# Side-chain swaps in a minibinder against a Priestia SMI1/KNR4 family protein

The target was an SMI1/KNR4 family protein from Priestia.

Target sequence: MVYITSLGKKLSNQEINAFEIEHNLSLPFKYKQFMLENNGAIIEPSVFQISEDKGESVLSALFAIDRNLKRNVLEKYIFIYDGRIPEEFLPIGKDPGGNVICVNNDDHIYFWDHEEETSQPNDLNNMY

Starting minibinder: MTVEEIAEMMQGMTPRQRRRMFVRLIRKEIREVNGNDNRDFVDDILVEYYDDFYKLYKKLTRKMRKASTEEERVAVLEEMFDEVKEILQ

Folding the sequences together gives this model.
């Protein structure tokens, strides 16, 4: 059973569209639908497999669109990771070590190791 | 890369590429001002001062688009480095 706890305020479509305009981006379709239901999240179970070589990690949080939050604010992580993660990826969450869970324009999920700063993040879609 | 080379390269960038370049340059200045290149430290500074850095990025983006000479473009980048120092005190 998957349990989801929302972090931020309930979002309208208008609020998401305004966010996209302000930051010059388009949120991937499935990710946007998730955000309409859960603005940021803690998800349980939170453990996921990165790859055979790298083992497992933990999803600490999915970021929220909510300027009243002090932590896990999506716009801040988009800003700070611009110039570090490849352009086609949107950072959407983190693990305890500061690594990034990100999504591409086709709603495929990846793991980006912040110490390696790879141009080829680990594909997580095959772990399910 | 020199400041002049960066300014020239930025003329051909998309808005997203330009934002990425500004963030890279801000990170560089944070490291130099603090003498600390630990990534967690630099990330913490970016998050702590996000509002100031975001306003700076927006201001400098507008100035860069209006710049018509290499000297003006270099001046925008030099202003960025000075403003980062001001934000960090």

All structures and binding outcomes described here were computed, not measured.

## The Asp82 loop and its neighbouring helix

The first mutant, R16G with R19I, was predicted to underperform the parent sequence, at this point the starting design. Both arginines, on the binder's second helix, had formed salt bridges with the target's Asp82, and Arg16 had also rested against Glu87. The mutant could not be placed reliably on the target, plausibly because neither glycine nor isoleucine can pair with an acidic side chain.

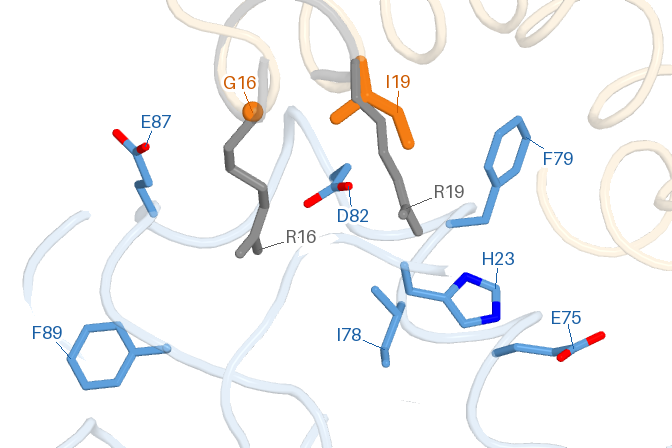
R16G and R19I laid onto the parent's pose near target Asp82 and Glu87, with old side chains in gray, new ones in orange and target residues in blue. Each close-up shows one of several predicted models, with close polar atoms joined by dashes; the text follows the consensus of the predictions, so the two can differ.

With Y50K and M64W, the binder was expected to be a looser partner. Tyr50, on its third helix, had lain against the target's Glu75, Lys76 and Phe79, whereas Met64 had made no lasting contact. No dependable pose emerged. Loss of the aromatic ring was the likelier cause, although the two swaps were not separated.

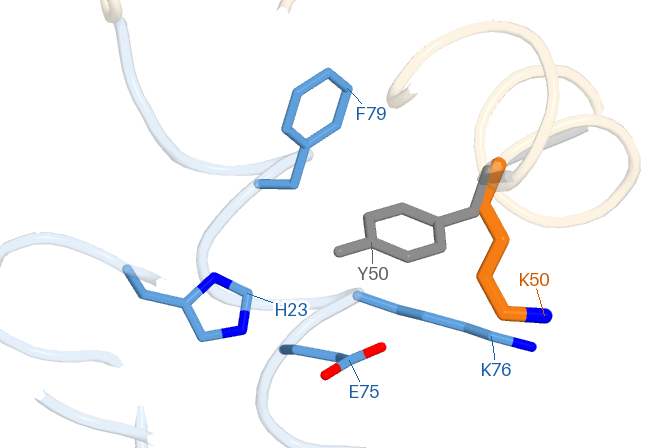
Y50K laid onto the parent's pose beside target Glu75, Lys76 and Phe79.

Predicted affinity declined with R27L and Y57F. The binder's Arg27 had hydrogen-bonded to the backbone of target Ile80 and leaned on Arg84 despite their like charges, while its Tyr57 had touched Phe79. Leucine removed the repulsion but also the hydrogen-bond donor, and phenylalanine kept the ring without its hydroxyl. The binding mode became uncertain, and either swap could have been responsible.

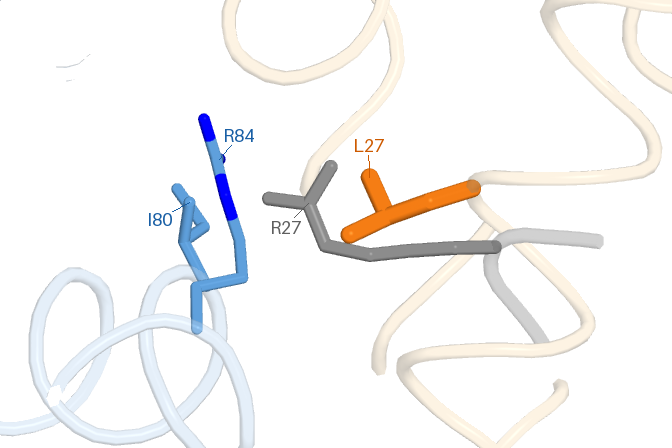
R27L with target Ile80 and Arg84.

The mutant carrying Q17F, R20Q, V23P and L46Y was modelled as a weaker binder than the parent sequence. Gln17 had only grazed the target's Glu87, but Arg20 had formed a salt bridge with Asp82 and a hydrogen bond to the Ile85 backbone. The binder's Val23 had sat against Phe79 and Asp82, and its Leu46 against Ile80. A lost charge, a proline within a helix and a bulkier side chain could each explain why no clear pose was found.

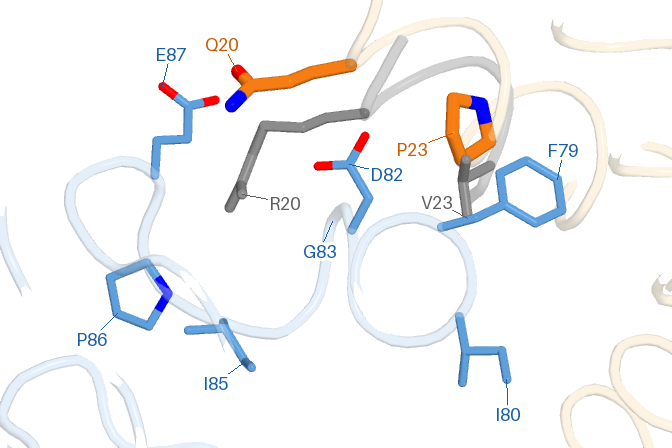
R20Q and V23P with target Phe79, Asp82, Ile85 and Glu87.

R19Y alone sent predicted affinity down. The binder's Arg19 had been paired with target Asp82, and the tyrosine mutant had no reliable placement. Together with the earlier isoleucine mutant, this suggested that the position needed a positive charge more than a large side chain.

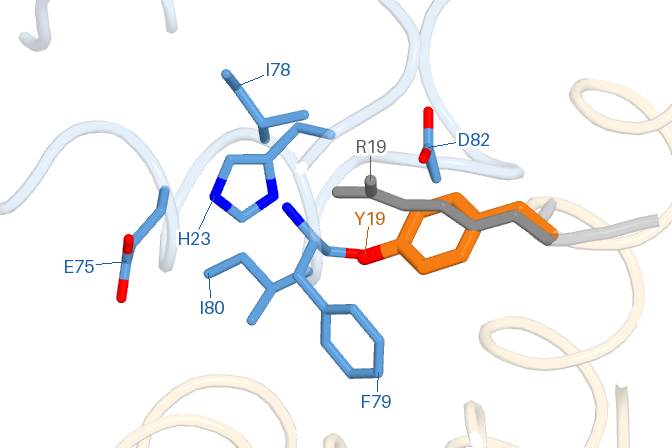
R19Y laid onto the parent's pose near target Phe79 and Asp82.

## The face around Phe79 and Ile80

The modelled interaction suffered with Y50E, which left the pose unresolved. Glutamate replaced the binder's ring against target Glu75, Lys76 and Phe79 with a smaller, charged group. Since the lysine mutant had also fared poorly, the missing aromatic surface offered a better explanation than the sign of the charge.

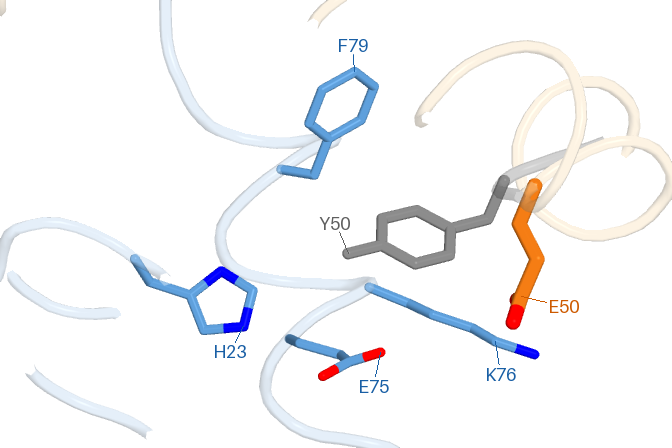
Y50E laid onto the parent's pose beside target Glu75, Lys76 and Phe79.

A mutant combining R16N, R27Q, L46F and Y57L was predicted to fall short of the parent sequence. It removed the arginines that had engaged target Asp82 and the Ile80 backbone, enlarged the side chain against Ile80, and took a ring away from Phe79. With so many changes and no trustworthy pose, the loss could not be assigned to one swap.

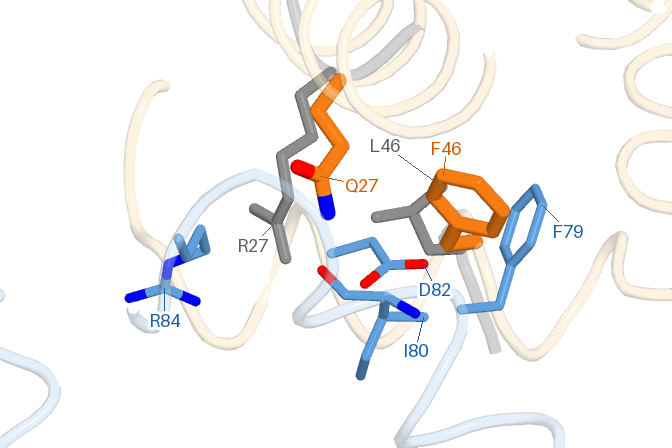
R27Q and L46F laid onto the parent's pose near target Phe79, Ile80, Asp82 and Arg84.

R24K with L46Q was expected to loosen the partnership. The binder's Arg24 had hydrogen-bonded to the backbone of target Gly83, and lysine kept its charge with less reach and fewer donors. Glutamine introduced a polar amide where Leu46 had met the hydrophobic Ile80. Either change might account for the lack of a settled pose.

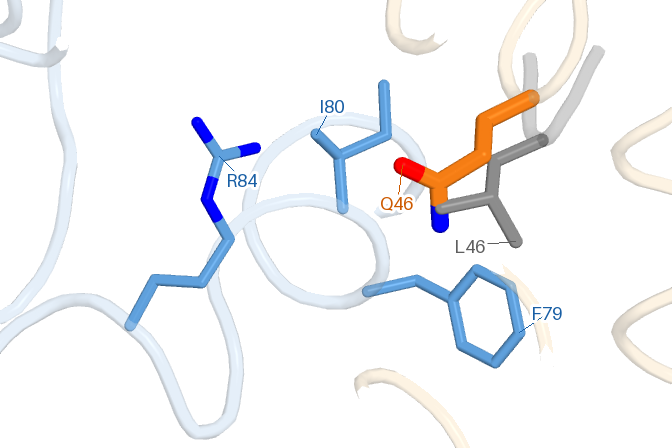
L46Q with target Phe79, Ile80 and Arg84.

K58F brought a decline in computed affinity, and the complex could not be modelled with confidence. Lys58, on the binder's third helix, had formed a salt bridge with target Glu22. Phenylalanine could not replace that pairing, which probably mattered in the starting design.

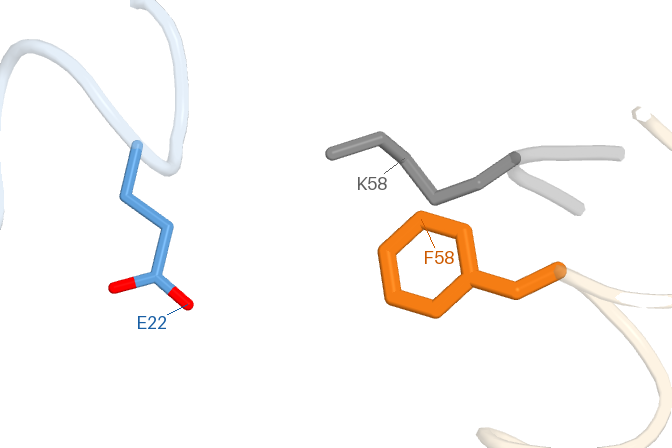
K58F with target Glu22.

The D43T mutant was predicted to be the stronger binder and became the parent sequence. Asp43, on the binder's third helix, had touched target Ile80 and formed a salt bridge with Arg84. Threonine instead hydrogen-bonded to Arg84 and packed against Tyr81, while the binder's Asp40 took up a salt bridge with Arg84.

Elsewhere, binder Pro15 reached target Asn24 and Arg16 bonded to the Glu87 backbone, while the contacts of Arg20 with Gly83, Arg39 with His114 and Tyr50 with Glu75 lapsed. Threonine, with both a methyl and a hydroxyl, seemed to suit this boundary between hydrophobic and charged surface, especially as a neighbour could supply the negative charge.

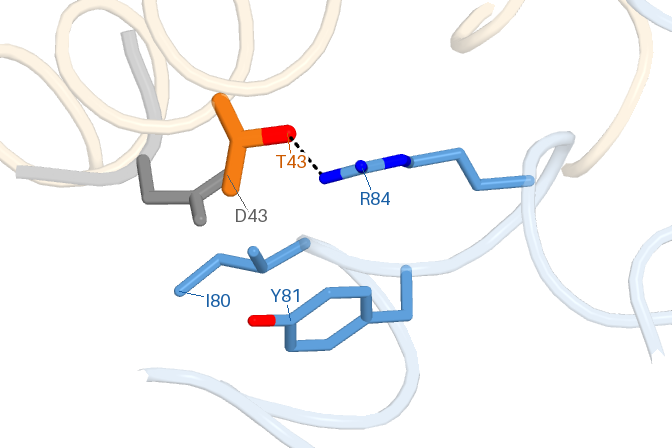
D43T with target Ile80, Tyr81 and Arg84.

Y50H lowered predicted affinity relative to the new parent sequence. Histidine kept the contact with target Lys76 but lost Phe79. The binder's Pro15, Arg20 and Arg24 also lost contacts with Asn24, the Ile85 backbone and Gly83, respectively. A smaller, more polar ring apparently could not span the surface that tyrosine had covered.

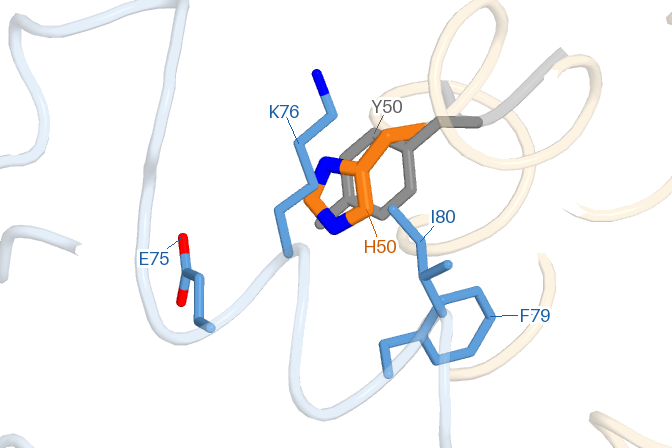
Y50H with target Glu75, Lys76, Phe79 and Ile80.

The computed interaction suffered with F53Y and Y54M. Both original rings had rested on target Phe79; the swaps added a hydroxyl to one and replaced the other with a flexible chain. Disturbed packing around Phe79 was a reasonable inference, but no reliable pose was available to distinguish their effects.

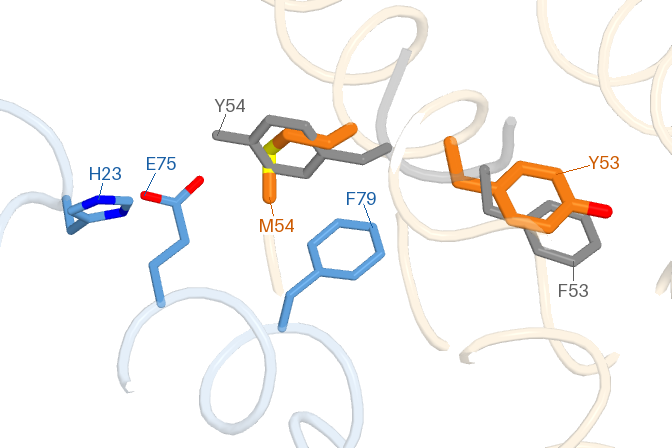
F53Y and Y54M with target His23, Glu75 and Phe79.

E32K with V47A was predicted to outperform the parent sequence by a wide margin, and both swaps were carried forward. Binder position 32 made no persistent target contact before or after. Ala47 still touched target Ile80, as valine had, and the binder's Thr43 now did so too. The smaller side chain may have let the third helix settle closer, although a longer-range effect of the charge reversal could not be excluded.

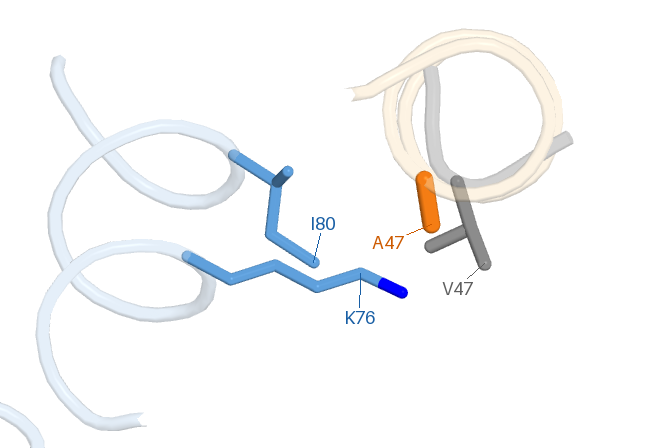
V47A with target Lys76 and Ile80.

## The flanks near Arg84 and Glu75

D40K was expected to make the binder a far looser partner. Its Asp40 had formed a salt bridge with target Arg84 and a hydrogen bond to His114, whereas lysine touched only Gly97. The binder's Arg19, Arg20 and Arg39 gained contacts, but Val23 lost Asp82, and both Arg27 and Thr43 lost their links to Ile80. Reversing the charge beside Arg84 probably removed an anchor and shifted the central packing.

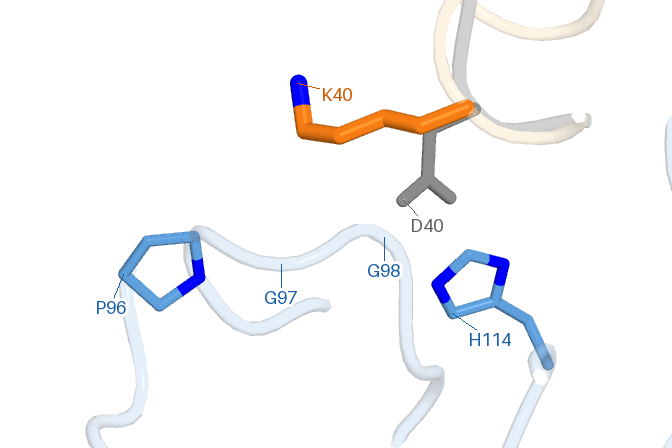
D40K, with the old binder laid onto the new pose, near target Gly97 and His114.

Predicted affinity showed no real departure from the parent sequence with I26M and Y54K, and the pair was not adopted at this stage. The binder's Met26 just brushed target Phe79, where isoleucine had made no lasting contact. Lys54 gave up the tyrosine's packing against His23 and Phe79 for a salt bridge with Glu75, an exchange that appeared roughly even.

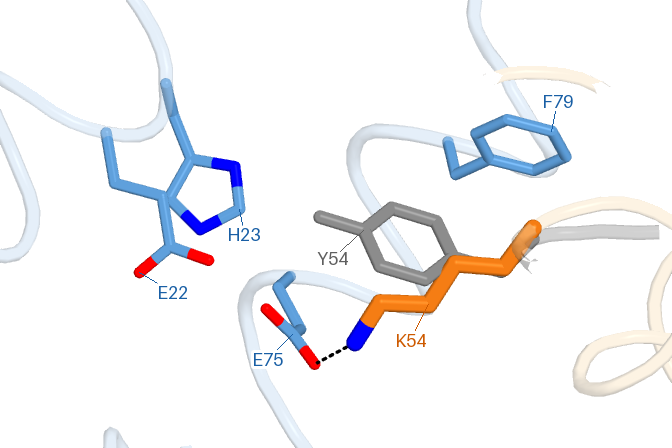
Y54K with target Glu22, His23, Glu75 and Phe79.

The L46Y mutant was modelled as a much weaker binder, without a dependable pose. This isolated a swap previously seen only in combination. Leucine had fitted against target Ile80, and tyrosine was probably too bulky or too polar there, consistent with the earlier mutants carrying phenylalanine or glutamine.

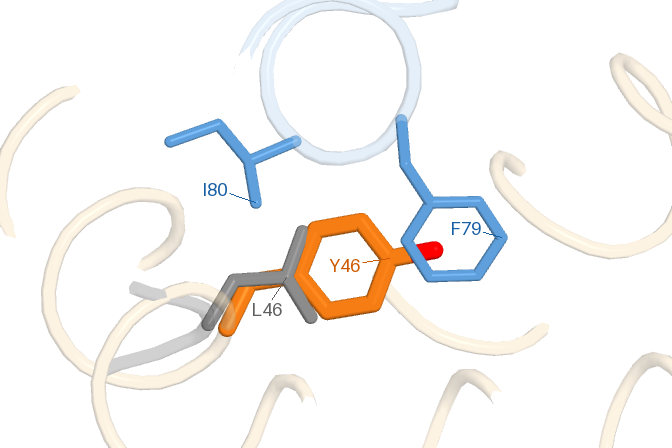
L46Y with target Phe79 and Ile80.

Y50N with Y54F sent predicted affinity sharply down and left the pose undefined. The binder's Tyr50 had covered target Lys76 and Phe79, and its Tyr54 had met His23 and Phe79. Phenylalanine preserved a ring, whereas asparagine did not. Every other replacement of Tyr50 had also fared poorly, making Y50N the likelier cause, though it was not tested alone.

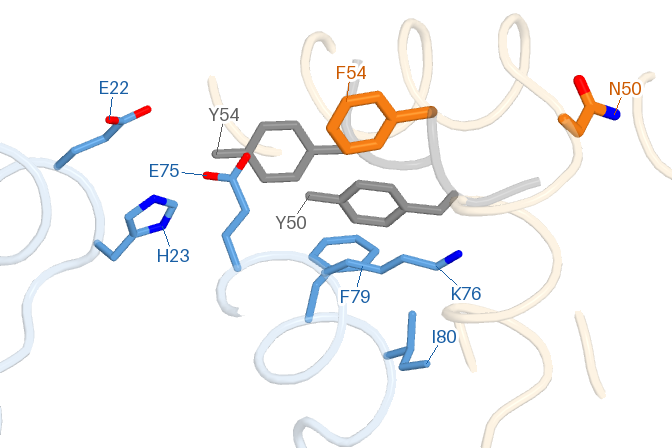
Y50N and Y54F laid onto the parent's pose near target His23, Lys76 and Phe79.

The modelled interaction suffered with F22M. Neither side chain at this position in the binder's second helix touched the target consistently, and the only change was a new salt bridge between binder Arg20 and target Glu87. The contacts did not explain the decline.

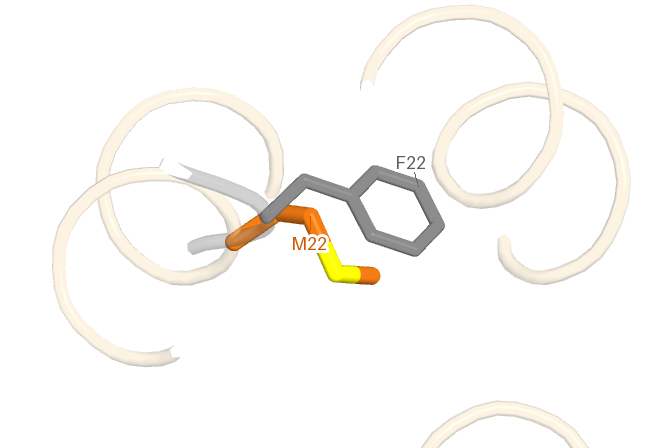
F22M, with no target residue close enough to be drawn.

A mutant combining I26M, R39N, Y54K and M64W was predicted to outperform the parent sequence, and all four swaps were kept. Asn39 preserved the arginine's packing against target Arg84 and Glu117, trading the Glu117 salt bridge for a hydrogen bond. The binder's Met26 again brushed Phe79, Lys54 paired with Glu75, and Tyr50 gained a hydrogen bond to Glu75. Trp64 made no steady contact.

Because I26M and Y54K together had been neutral, the gain probably involved R39N, M64W or an interplay among the swaps. Relief of the like-charge pairing between binder Arg39 and target Arg84 was plausible, but no mutant isolated it.

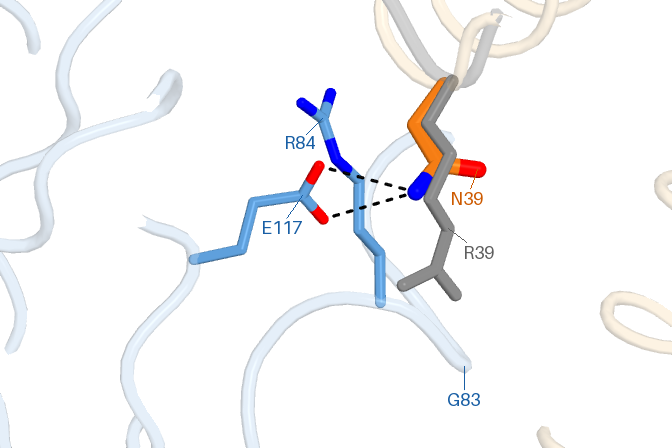
R39N with target Gly83, Arg84 and Glu117.

## The interface as a whole

This last mutant was the best design overall, with a confidently modelled interface and far better predicted binding than the start. It carried I26M, E32K, R39N, D43T, V47A, Y54K and M64W.

Final sequence: MTVEEIAEMMQGMTPRQRRRMFVRLMRKEIRKVNGNDNNDFVTDILAEYYDDFKKLYKKLTRKWRKASTEEERVAVLEEMFDEVKEILQ

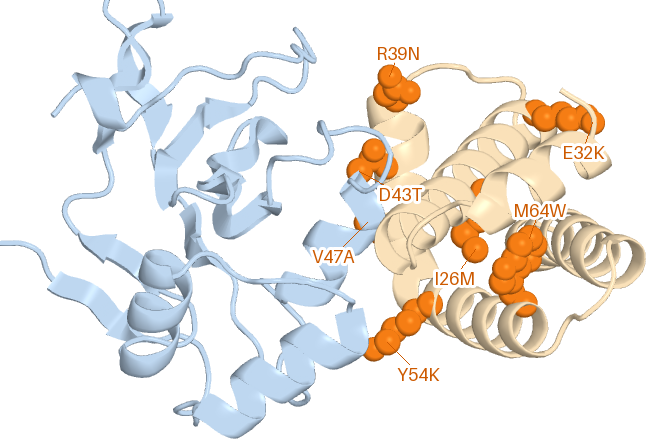
The final complex, with the target in pale blue, the binder in pale orange and side chains that differ from the start as orange spheres.

The predictions favored a hydrophobic centre over the target's Phe79 and Ile80. Binder Val23, Tyr50, Phe53 and Tyr57 surrounded Phe79, while Ile80 was met by Leu46 and the small Thr43 and Ala47, the latter also making a backbone hydrogen bond to Lys76.

Around that centre, they favored matched polar groups. Binder arginines at 16, 19 and 20 paired with target Asp82, and Arg24 and Arg27 lay along the adjoining backbone. Target Arg84 was best served by an acid at binder position 40 and a neutral hydrogen-bonding side chain at 43. Asn39 facing Glu117 and Lys54 facing Glu75 suited the flanks, though neither was tested alone.

The predictions argued against replacing binder Tyr50 with smaller or charged side chains, putting aromatic or polar groups at 46, removing the charges facing Asp82, or placing a positive charge at 40. They also cautioned against hydrophobic swaps at Lys58 and against assuming that a residue without target contacts, such as Phe22, was free to change.